The starting design was a 73-residue helical minibinder against an archaeal ADP-ribose pyrophosphatase.

Target sequence: MSHSLMNLFFKLIKQKYVSVGVPVIIQNSKGEILLGKRNMNMPTYPGFWGLPGGMPEYGEKIENTAIREVKEELDIDIKIIKKSKNVYENLPDKKCKFHSVDVPFYGKIVRGIAKPKDETKEVKWFKPSEIRNMELAYAHKEVLKGEGLI

Starting binder sequence: MTELEREFDRAVSEFAREAKKEGMSEADIRLELRFMARLFRRYGASPEILRAFREVVKRAFGEEVAEEVFRPR

Modelled complex:
């Protein structure tokens, strides 16, 4: 984990702002939820399980963020089922210095079999009962709880 | 070397030492550097900041790595 680059980032980027996160909820017919395990060398939440997703690019509609990030991380194509009616917050703490407002999307696989790619080390379907006993990256557990899925 | 470049040189050198200590693969090093480059860009880093970061990555890891790390999405 690279504290040196993250420390320099906070030193040089003087404007503090809240970012947008786009976690994507993908379920199978058994009600299991697709999670990815973060690479151990990630600057934030290394080795944690979490929902696939990420931050939008400038000018990108967040529905497209969801599709793009899932393709980049899990090598699958999805279609968007719906946007959650709720938003969730990842407040800065000792595990992550970023503040984001997360807008979850529900996606359905239309092509491919999920496999780890890019910054994702491992991918797996989890039962809700398994997730209740886990710690997830960012506020992803709160997302799943708030959506009534765990 | 500019002051900004000196700051990046210190940070990248420490990262490189940590990467070696942890046995990180070259692919994992590229992924973490790319994550940081994207983070700087996303949070509005000036062209001068991005150029300094890129130059230091180029010097430390070579032009091929710098091109990959700083490639637009």
């Amino acid at each position: 984990m690279s504290h040196s680059l993250m420390n320099l980032f906070f030193k040089l980027i003087k404007q503090k702002y809240v970012s947008v996160g786009v976690p994507v909820i993908i379920q199978n017919s058994k009600g299991e939820i697709l999670l990815g395990k973060r690479n151990m060398n990630m600057p934030t939440y290394p080795g944690f399980w979490g929902l696939p997703g990420g931050m939008p690019e400038y000018g990108e509609k967040i529905e497209n963020t969801a599709i793009r990030e899932v393709k980049e991380e899990l090598d699958i194509d999805i279609k968007i089922i719906k946007k959650s009616k709720n938003v969730y917050e990842n407040l800065p703490d000792k595990k992550c210095k970023f503040h984001s407002v997360d807008v979850p999307f529900y996606g359905k696989i239309v092509r491919g079999i999920a496999k780890p790619k890019d910054e994702t080390k491992e991918v797996k379907w989890f039962k809700p009962s398994e997730i209740r006993n886990m710690e997830l990256a960012y506020a992803h557990k709160e997302v799943l709880k708030g959506e009534g899925l765990i | 070397m500019t002051e900004l470049e000196r700051e990046f040189d210190r940070a990248v050198s420490e990262f490189a030492r940590e990467a070696k200590k942890e046995g990180m693969s070259e692919a994992d090093i590229r992924l973490e550097l790319r994550f940081m480059a994207r983070l700087f860009r996303r949070y509005g880093a000036s062209p001068e900041i991005l150029r300094a970061f890129r130059e230091v990555v180029k010097r430390a890891f070579g032009e091929e790595v710098a091109e990959e790390v700083f490639r637009p999405r």

Every structure, and every gain or loss in binding, came from computation and was not checked by experiment.

The binder's helices gathered around the target's N-terminal helix. Binder F8 and F15 from helix 1, M36, L39 and F40 from helix 2, and I49 and F53 from helix 3 covered a hydrophobic surface formed by target L5, M6, L8, F9, L12 and I13. Helix 2 also reached the target loop from N39 to P43, while binder R34, R38 and R73 formed salt bridges with acidic residues. Each candidate was made from the best design so far, the incumbent, and compared with it.

## Candidate 1: D28->W

Binder D28, in helix 2, hydrogen-bonded to target N39. With tryptophan there, predicted binding was about the same, and the starting design stayed. The new ring found no lasting partner and the pose shifted: binder F35 left target M42 and P43, and both it and binder E32 met target M1. These gains and losses may have cancelled.

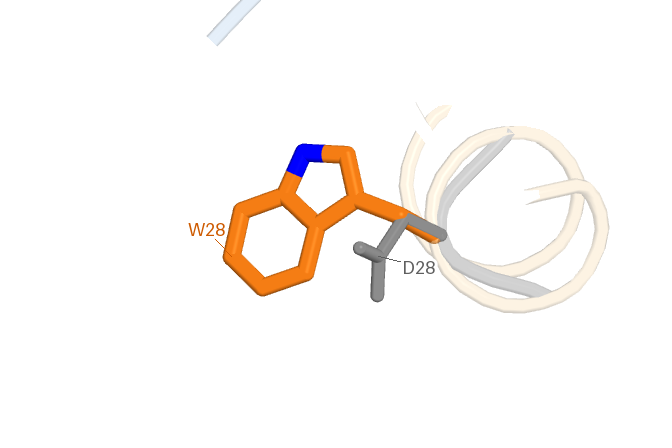
D28->W, with the old binder overlaid on the new pose, the old side chain gray and the new orange; target residues, blue in other close-ups, were too distant to draw. Only one of the repeated predictions is pictured each time, with dashes for its possible hydrogen bonds; the text goes by what most predictions agree on, which may be fewer bonds.

## Candidate 2: L31->R/Y43->I

In helix 2, L31 rested on target D118, while Y43 touched target F9, Y17 and F98 and hydrogen-bonded to S19. The pair was expected to hurt and was dropped. No reliable pose emerged, so blaming the lost aromatic ring would be only a guess.

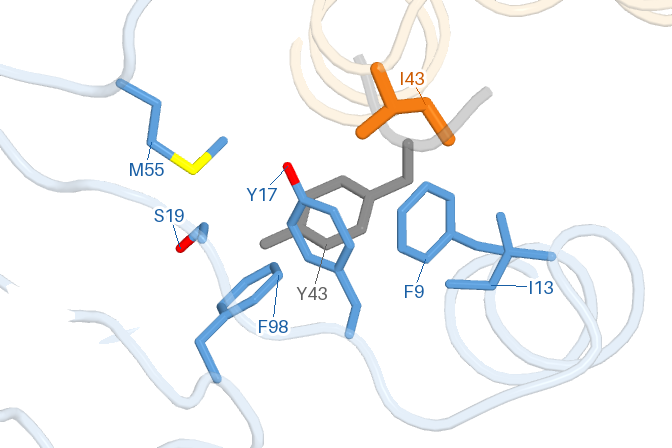
Y43->I beside target F9, Y17, S19 and F98.

## Candidate 3: E14->D/E22->R

In helix 1, E14 lay against target S4, and E22 hydrogen-bonded to the backbone of target M1. The candidate came out level in the prediction and was not kept. D14 only grazed target S4, and R22 only brushed target M1, S2 and N41, suggesting that the original polar contacts contributed little.

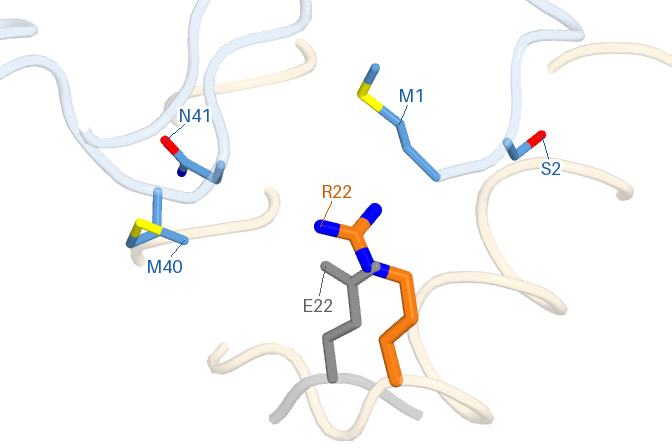
E22->R near target M1, S2 and N41.

## Candidate 4: R42->M

Binder R42, late in helix 2, leaned on target M55. Replacing it with uncharged methionine left predicted binding about unchanged, and the incumbent stood. The pose was too uncertain to show what the methionine touched.

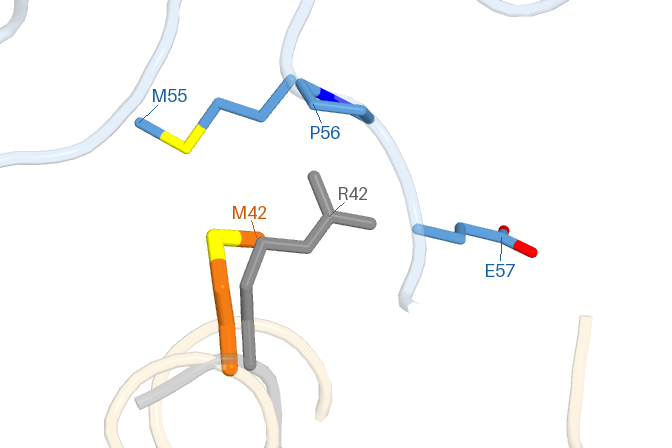
R42->M beside target M55, P56 and E57.

## Candidate 5: E32->Y

Binder E32, in helix 2, sat against target P43. The tyrosine version was predicted to bind far more tightly and became the incumbent. Y32 kept that contact and added a hydrogen bond to the backbone of target S2, while binder M24 reached target M1. Aromatic rings stack well on proline, so tyrosine probably suited this spot better than a carboxylate, which is costly to shield from water.

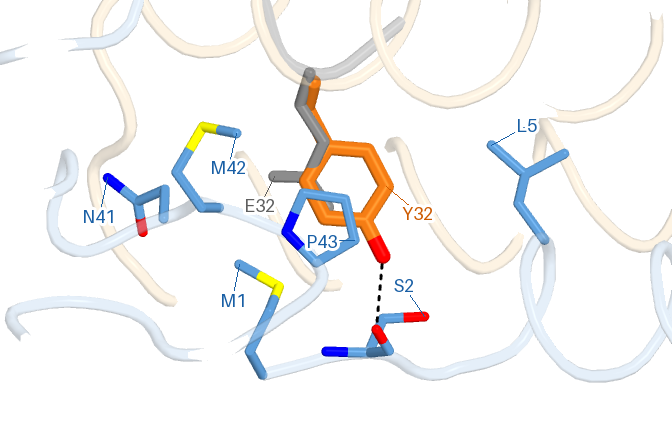
E32->Y among target M1, S2, N41, M42 and P43.

## Candidate 6: D28->K/L39->V

Binder D28 now hydrogen-bonded to target N39 and N41, and L39, farther along helix 2, nestled among target M6, F9 and F98. This candidate came out far behind in the prediction. K28 scarcely reached target N41, V39 lost target M6, and binder R34 lost its salt bridge. Since replacing D28 had been tolerated earlier, the shortened hydrophobic side chain was the likelier cause, though neither change was tested alone.

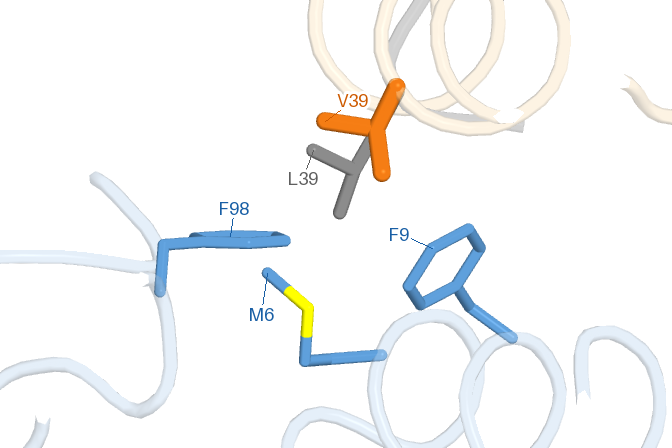
L39->V against target M6, F9 and F98.

## Candidate 7: F40->V/R73->L

Binder F40, in helix 2, covered target F9, L12 and I13, and the binder's terminal R73 formed salt bridges with target E57, E69 and E72. The candidate was predicted to bind more weakly. V40 retained only target F9, and L73 merely touched target E57. Reduced hydrophobic cover, lost charge pairing or both could have been responsible.

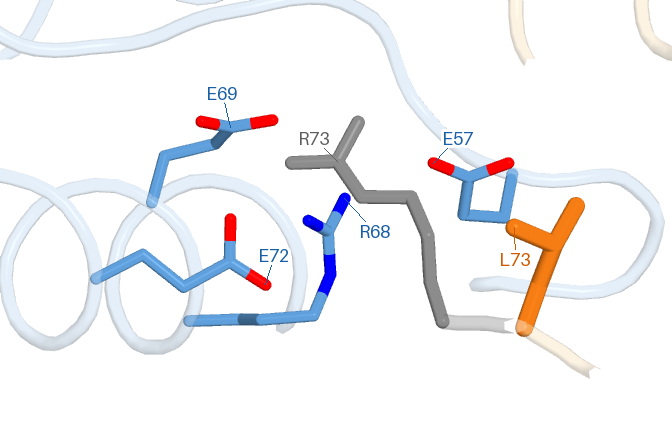
R73->L near target E57, R68, E69 and E72.

## Candidate 8: E7->M/Y43->F

Binder E7, in helix 1, touched target L8 and paired with K11; binder Y43 sat among the target's aromatic residues, bonded to S19. The changes were expected neither to help nor to hurt, and were not carried forward. M7 lay along target L8, K11 and L12, while F43 kept its aromatic neighbours and added target M55. Extra packing may have offset the lost salt bridge and hydrogen bond.

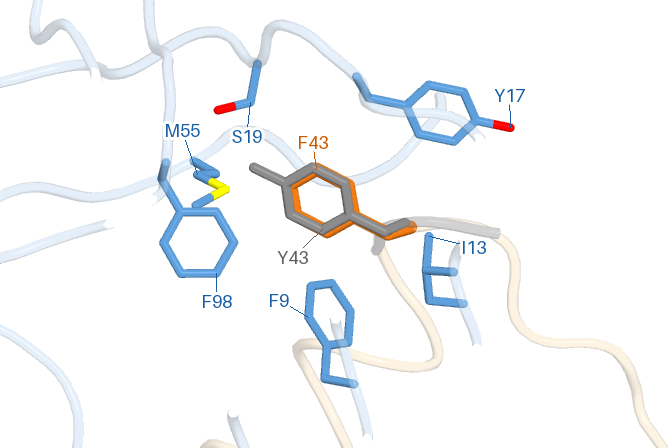
Y43->F among target F9, Y17, S19, M55 and F98.

## Candidate 9: M36->V/Y43->M

Binder M36, midway along helix 2, contacted target L5, M6 and P43, and Y43 met target F9, Y17, S19 and F98. By the model, this candidate was about as likely to bind as the incumbent, which stayed. V36 kept only target L5, and M43 kept target F9 and Y17. Other hydrophobic residues apparently sufficed, perhaps aided by new hydrogen bonds from binder E18 to target S2.

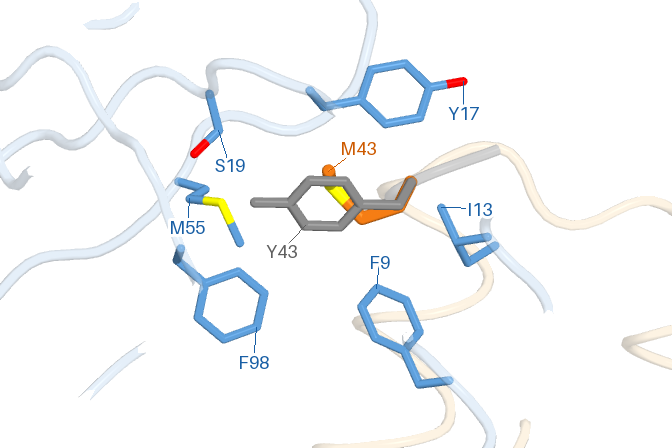
Y43->M beside target F9, Y17, S19 and F98.

## Candidate 10: A11->Y/E18->V

In helix 1, A11 fitted against target S4, L5 and L8, with a backbone hydrogen bond to S4, and E18 touched target S2. The prediction was essentially a tie, so neither change was kept. Y11 preserved the backbone bond and touched target S4 and L8, while V18 met target M1. The site seemed able to accommodate a ring with that bond intact.

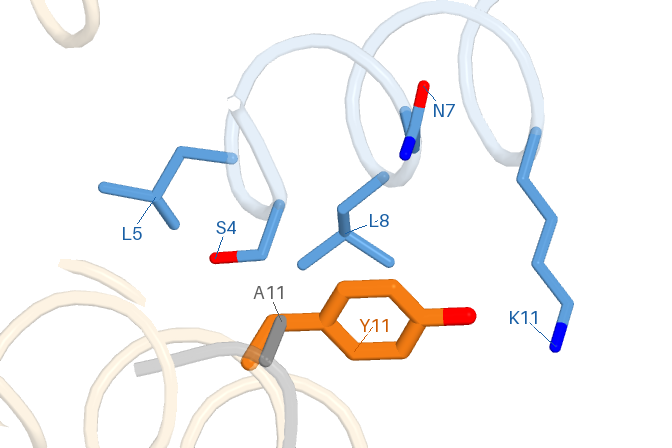
A11->Y against target S4, L5 and L8.

## Candidate 11: F35->L/M36->L

Binder F35 lay on target M42 and P43, and its helix 2 neighbour M36 spanned target L5, M6 and P43. With two leucines, the design was predicted to bind worse. L35 kept both partners and added target E119, but L36 held only target L5. Valine at 36 had lost the same contacts without evident cost, so the missing ring at 35 or leucine's shape may have mattered.

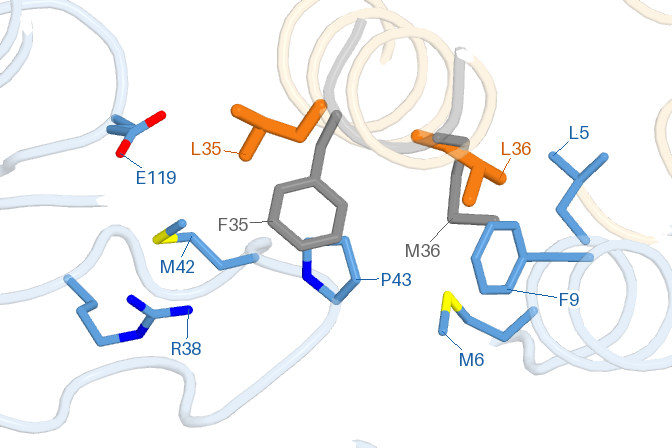
F35->L/M36->L near target L5, M6, M42, P43 and E119.

## Candidate 12: L31->R

Binder L31, which rested on target D118, was now changed alone. Arginine came out behind in the prediction. It touched more of the target, reaching N39, M42, D118 and E119 and bonding to the D118 backbone, but binder D28 lost its hydrogen bond to target N39, as did Y32 to target S2. Fitting a long, charged side chain here possibly cost more than its contacts returned.

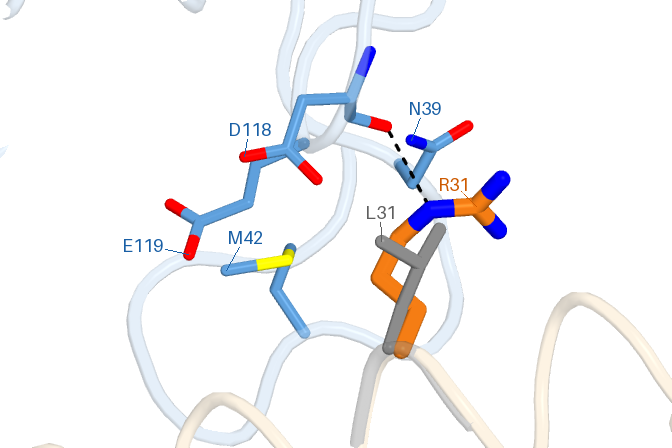
L31->R among target N39, M42, D118 and E119.

## Candidate 13: E18->R

Binder E18 touched target S2 from helix 1. Reversing its charge made no clear difference to predicted binding, and the incumbent remained. R18 only skimmed target M1 and S2, and binder E22 and M24 slipped off M1. Chain ends are often flexible, which might explain the tolerance.

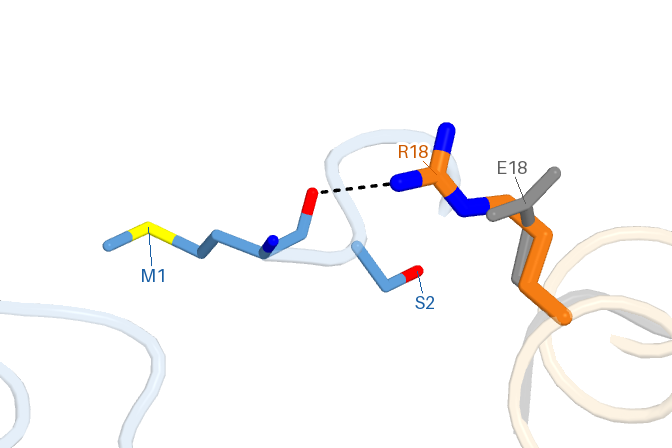
E18->R near target M1 and S2.

## Candidate 14: R34->M

Binder R34, in helix 2, formed a salt bridge with target D118. Methionine made the design less likely to bind, by the model. M34 had no stable contact with the target, and because this change stood alone, it pointed to the charge pair as a useful anchor.

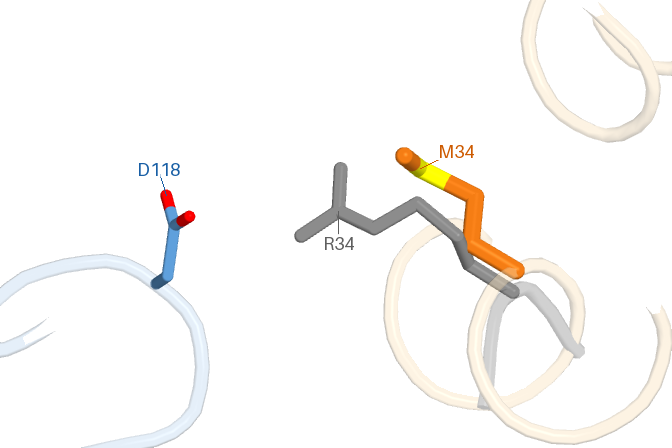
R34->M beside target D118.

## Candidate 15: M36->G

This change removed the binder side chain that lay across target L5, M6 and P43. It was expected to hurt badly. G36 made no persistent contact, and binder F15 also lost target L5. Glycine probably left a hydrophobic gap and destabilized helix 2, whereas valine and leucine had at least still covered L5.

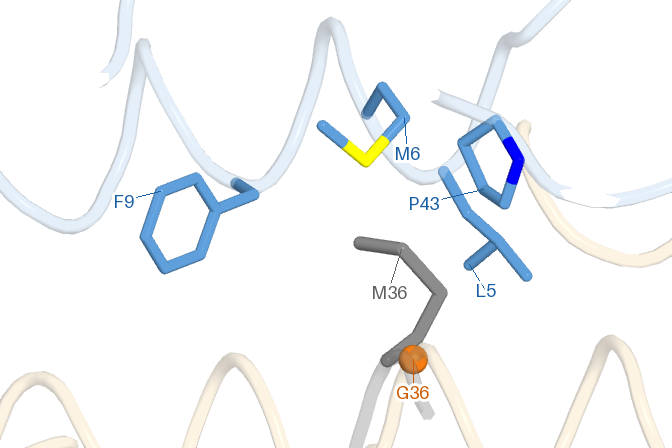
M36->G facing target L5, M6, F9 and P43.

## Candidate 16: L31->A/R42->S

In helix 2, L31 touched target D118, while R42 lay on target M55 and, in this incumbent, paired with E57. The candidate was predicted to bind better and became the incumbent, carrying Y32 with it. A31 hardly reached target D118 and E119, and S42 kept target M55 without the salt bridge. Elsewhere, binder F8 gained target L5, and binder E18 bonded to the backbone of target S2. Less bulk may have let the helices settle more favorably, but neither change could be credited separately.

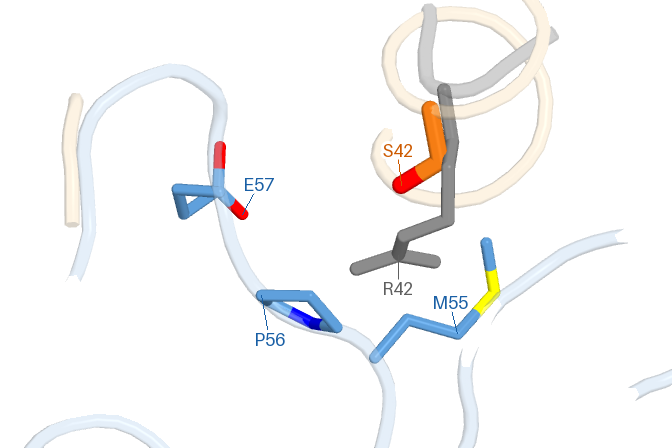
R42->S beside target M55, P56 and E57.

## Candidate 17: A11->L

Binder A11 still sat against target S4, L5 and L8, with its backbone hydrogen bond to S4. The leucine version was predicted to bind far more weakly. L11 touched the same residues but lost that bond, while binder F15 came off target L5 and binder F40 off target I13. Size alone was no explanation, since tyrosine had been tolerated alongside E18->V; branched leucine may have wedged the helices apart where a flat ring had not.

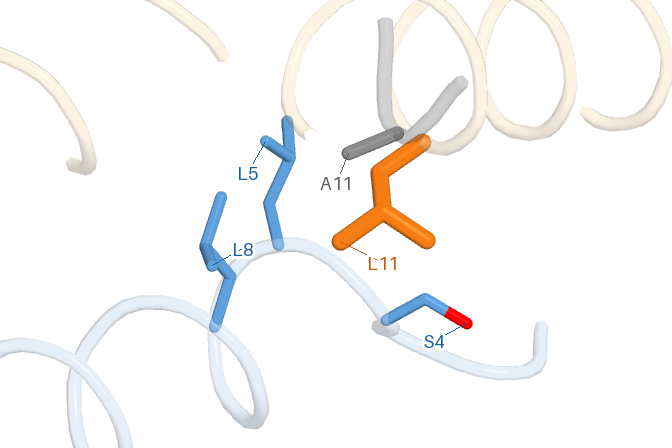
A11->L against target S4, L5 and L8.

## Candidate 18: L4->A/D28->P

Binder L4, early in helix 1, touched target L12, and binder D28 hydrogen-bonded to target N39 and now paired with K121. The candidate came out behind in the prediction. Neither new residue held on to the target. Either loss could have contributed, as could proline's constraint on the helix 2 backbone.

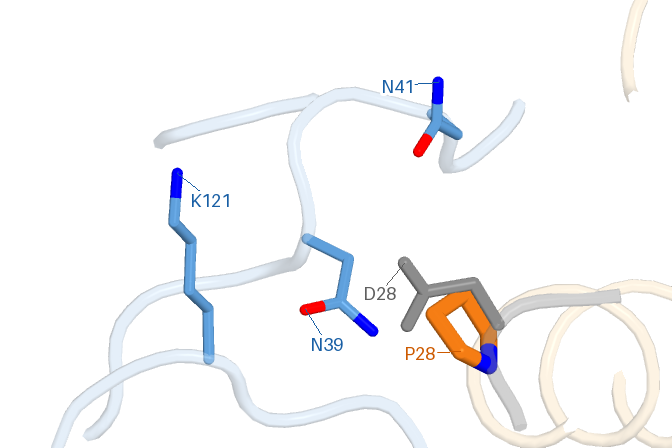
D28->P near target N39, N41 and K121.

## The final design and what the target wanted

The best design was candidate 16, carrying E32->Y/L31->A/R42->S. It was predicted to bind far better than the start, with a confidently modelled interface.

Final binder sequence: MTELEREFDRAVSEFAREAKKEGMSEADIRAYLRFMARLFRSYGASPEILRAFREVVKRAFGEEVAEEVFRPR

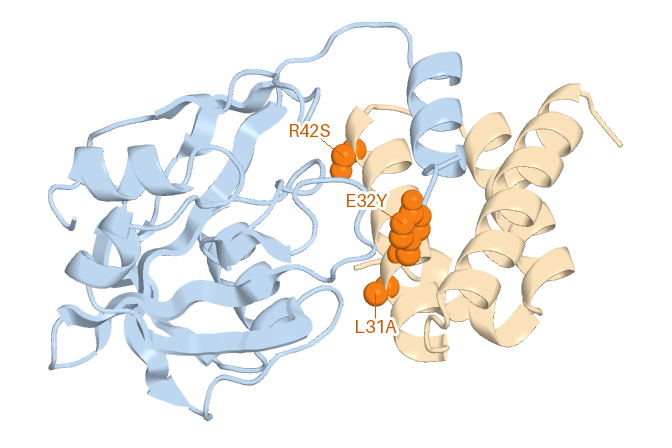
The final complex, with the target pale blue, the binder pale orange and the changed side chains A31, Y32 and S42 as orange spheres.

The predictions favored a hydrophobic face around the target's N-terminal helix, built from binder F8, F15, M36, L39 and F40. The clearest single gain was tyrosine at binder position 32, which finally lay against target H3, N41, M42 and P43. Its hydrogen bond moved from target S2 to H3, suggesting that ring packing mattered more than a particular polar partner. The predictions also favored a positive charge at binder 34, facing target D118, and small residues at 31 and 42 taken together. Support for keeping binder L4, D28, F35, L39, F40 and R73 came only from paired changes.

Binder position 43 accepted phenylalanine or methionine in combination with other changes, and the polar positions 7, 14, 18 and 22 were forgiving. The changes to avoid, by the model, were glycine at 36, leucine at 11, arginine at 31 and methionine at 34. Extra contacts alone did not ensure better predicted binding: the favored designs kept their hydrophobic cover, the salt bridge to target D118 and the backbone hydrogen bond to target S4.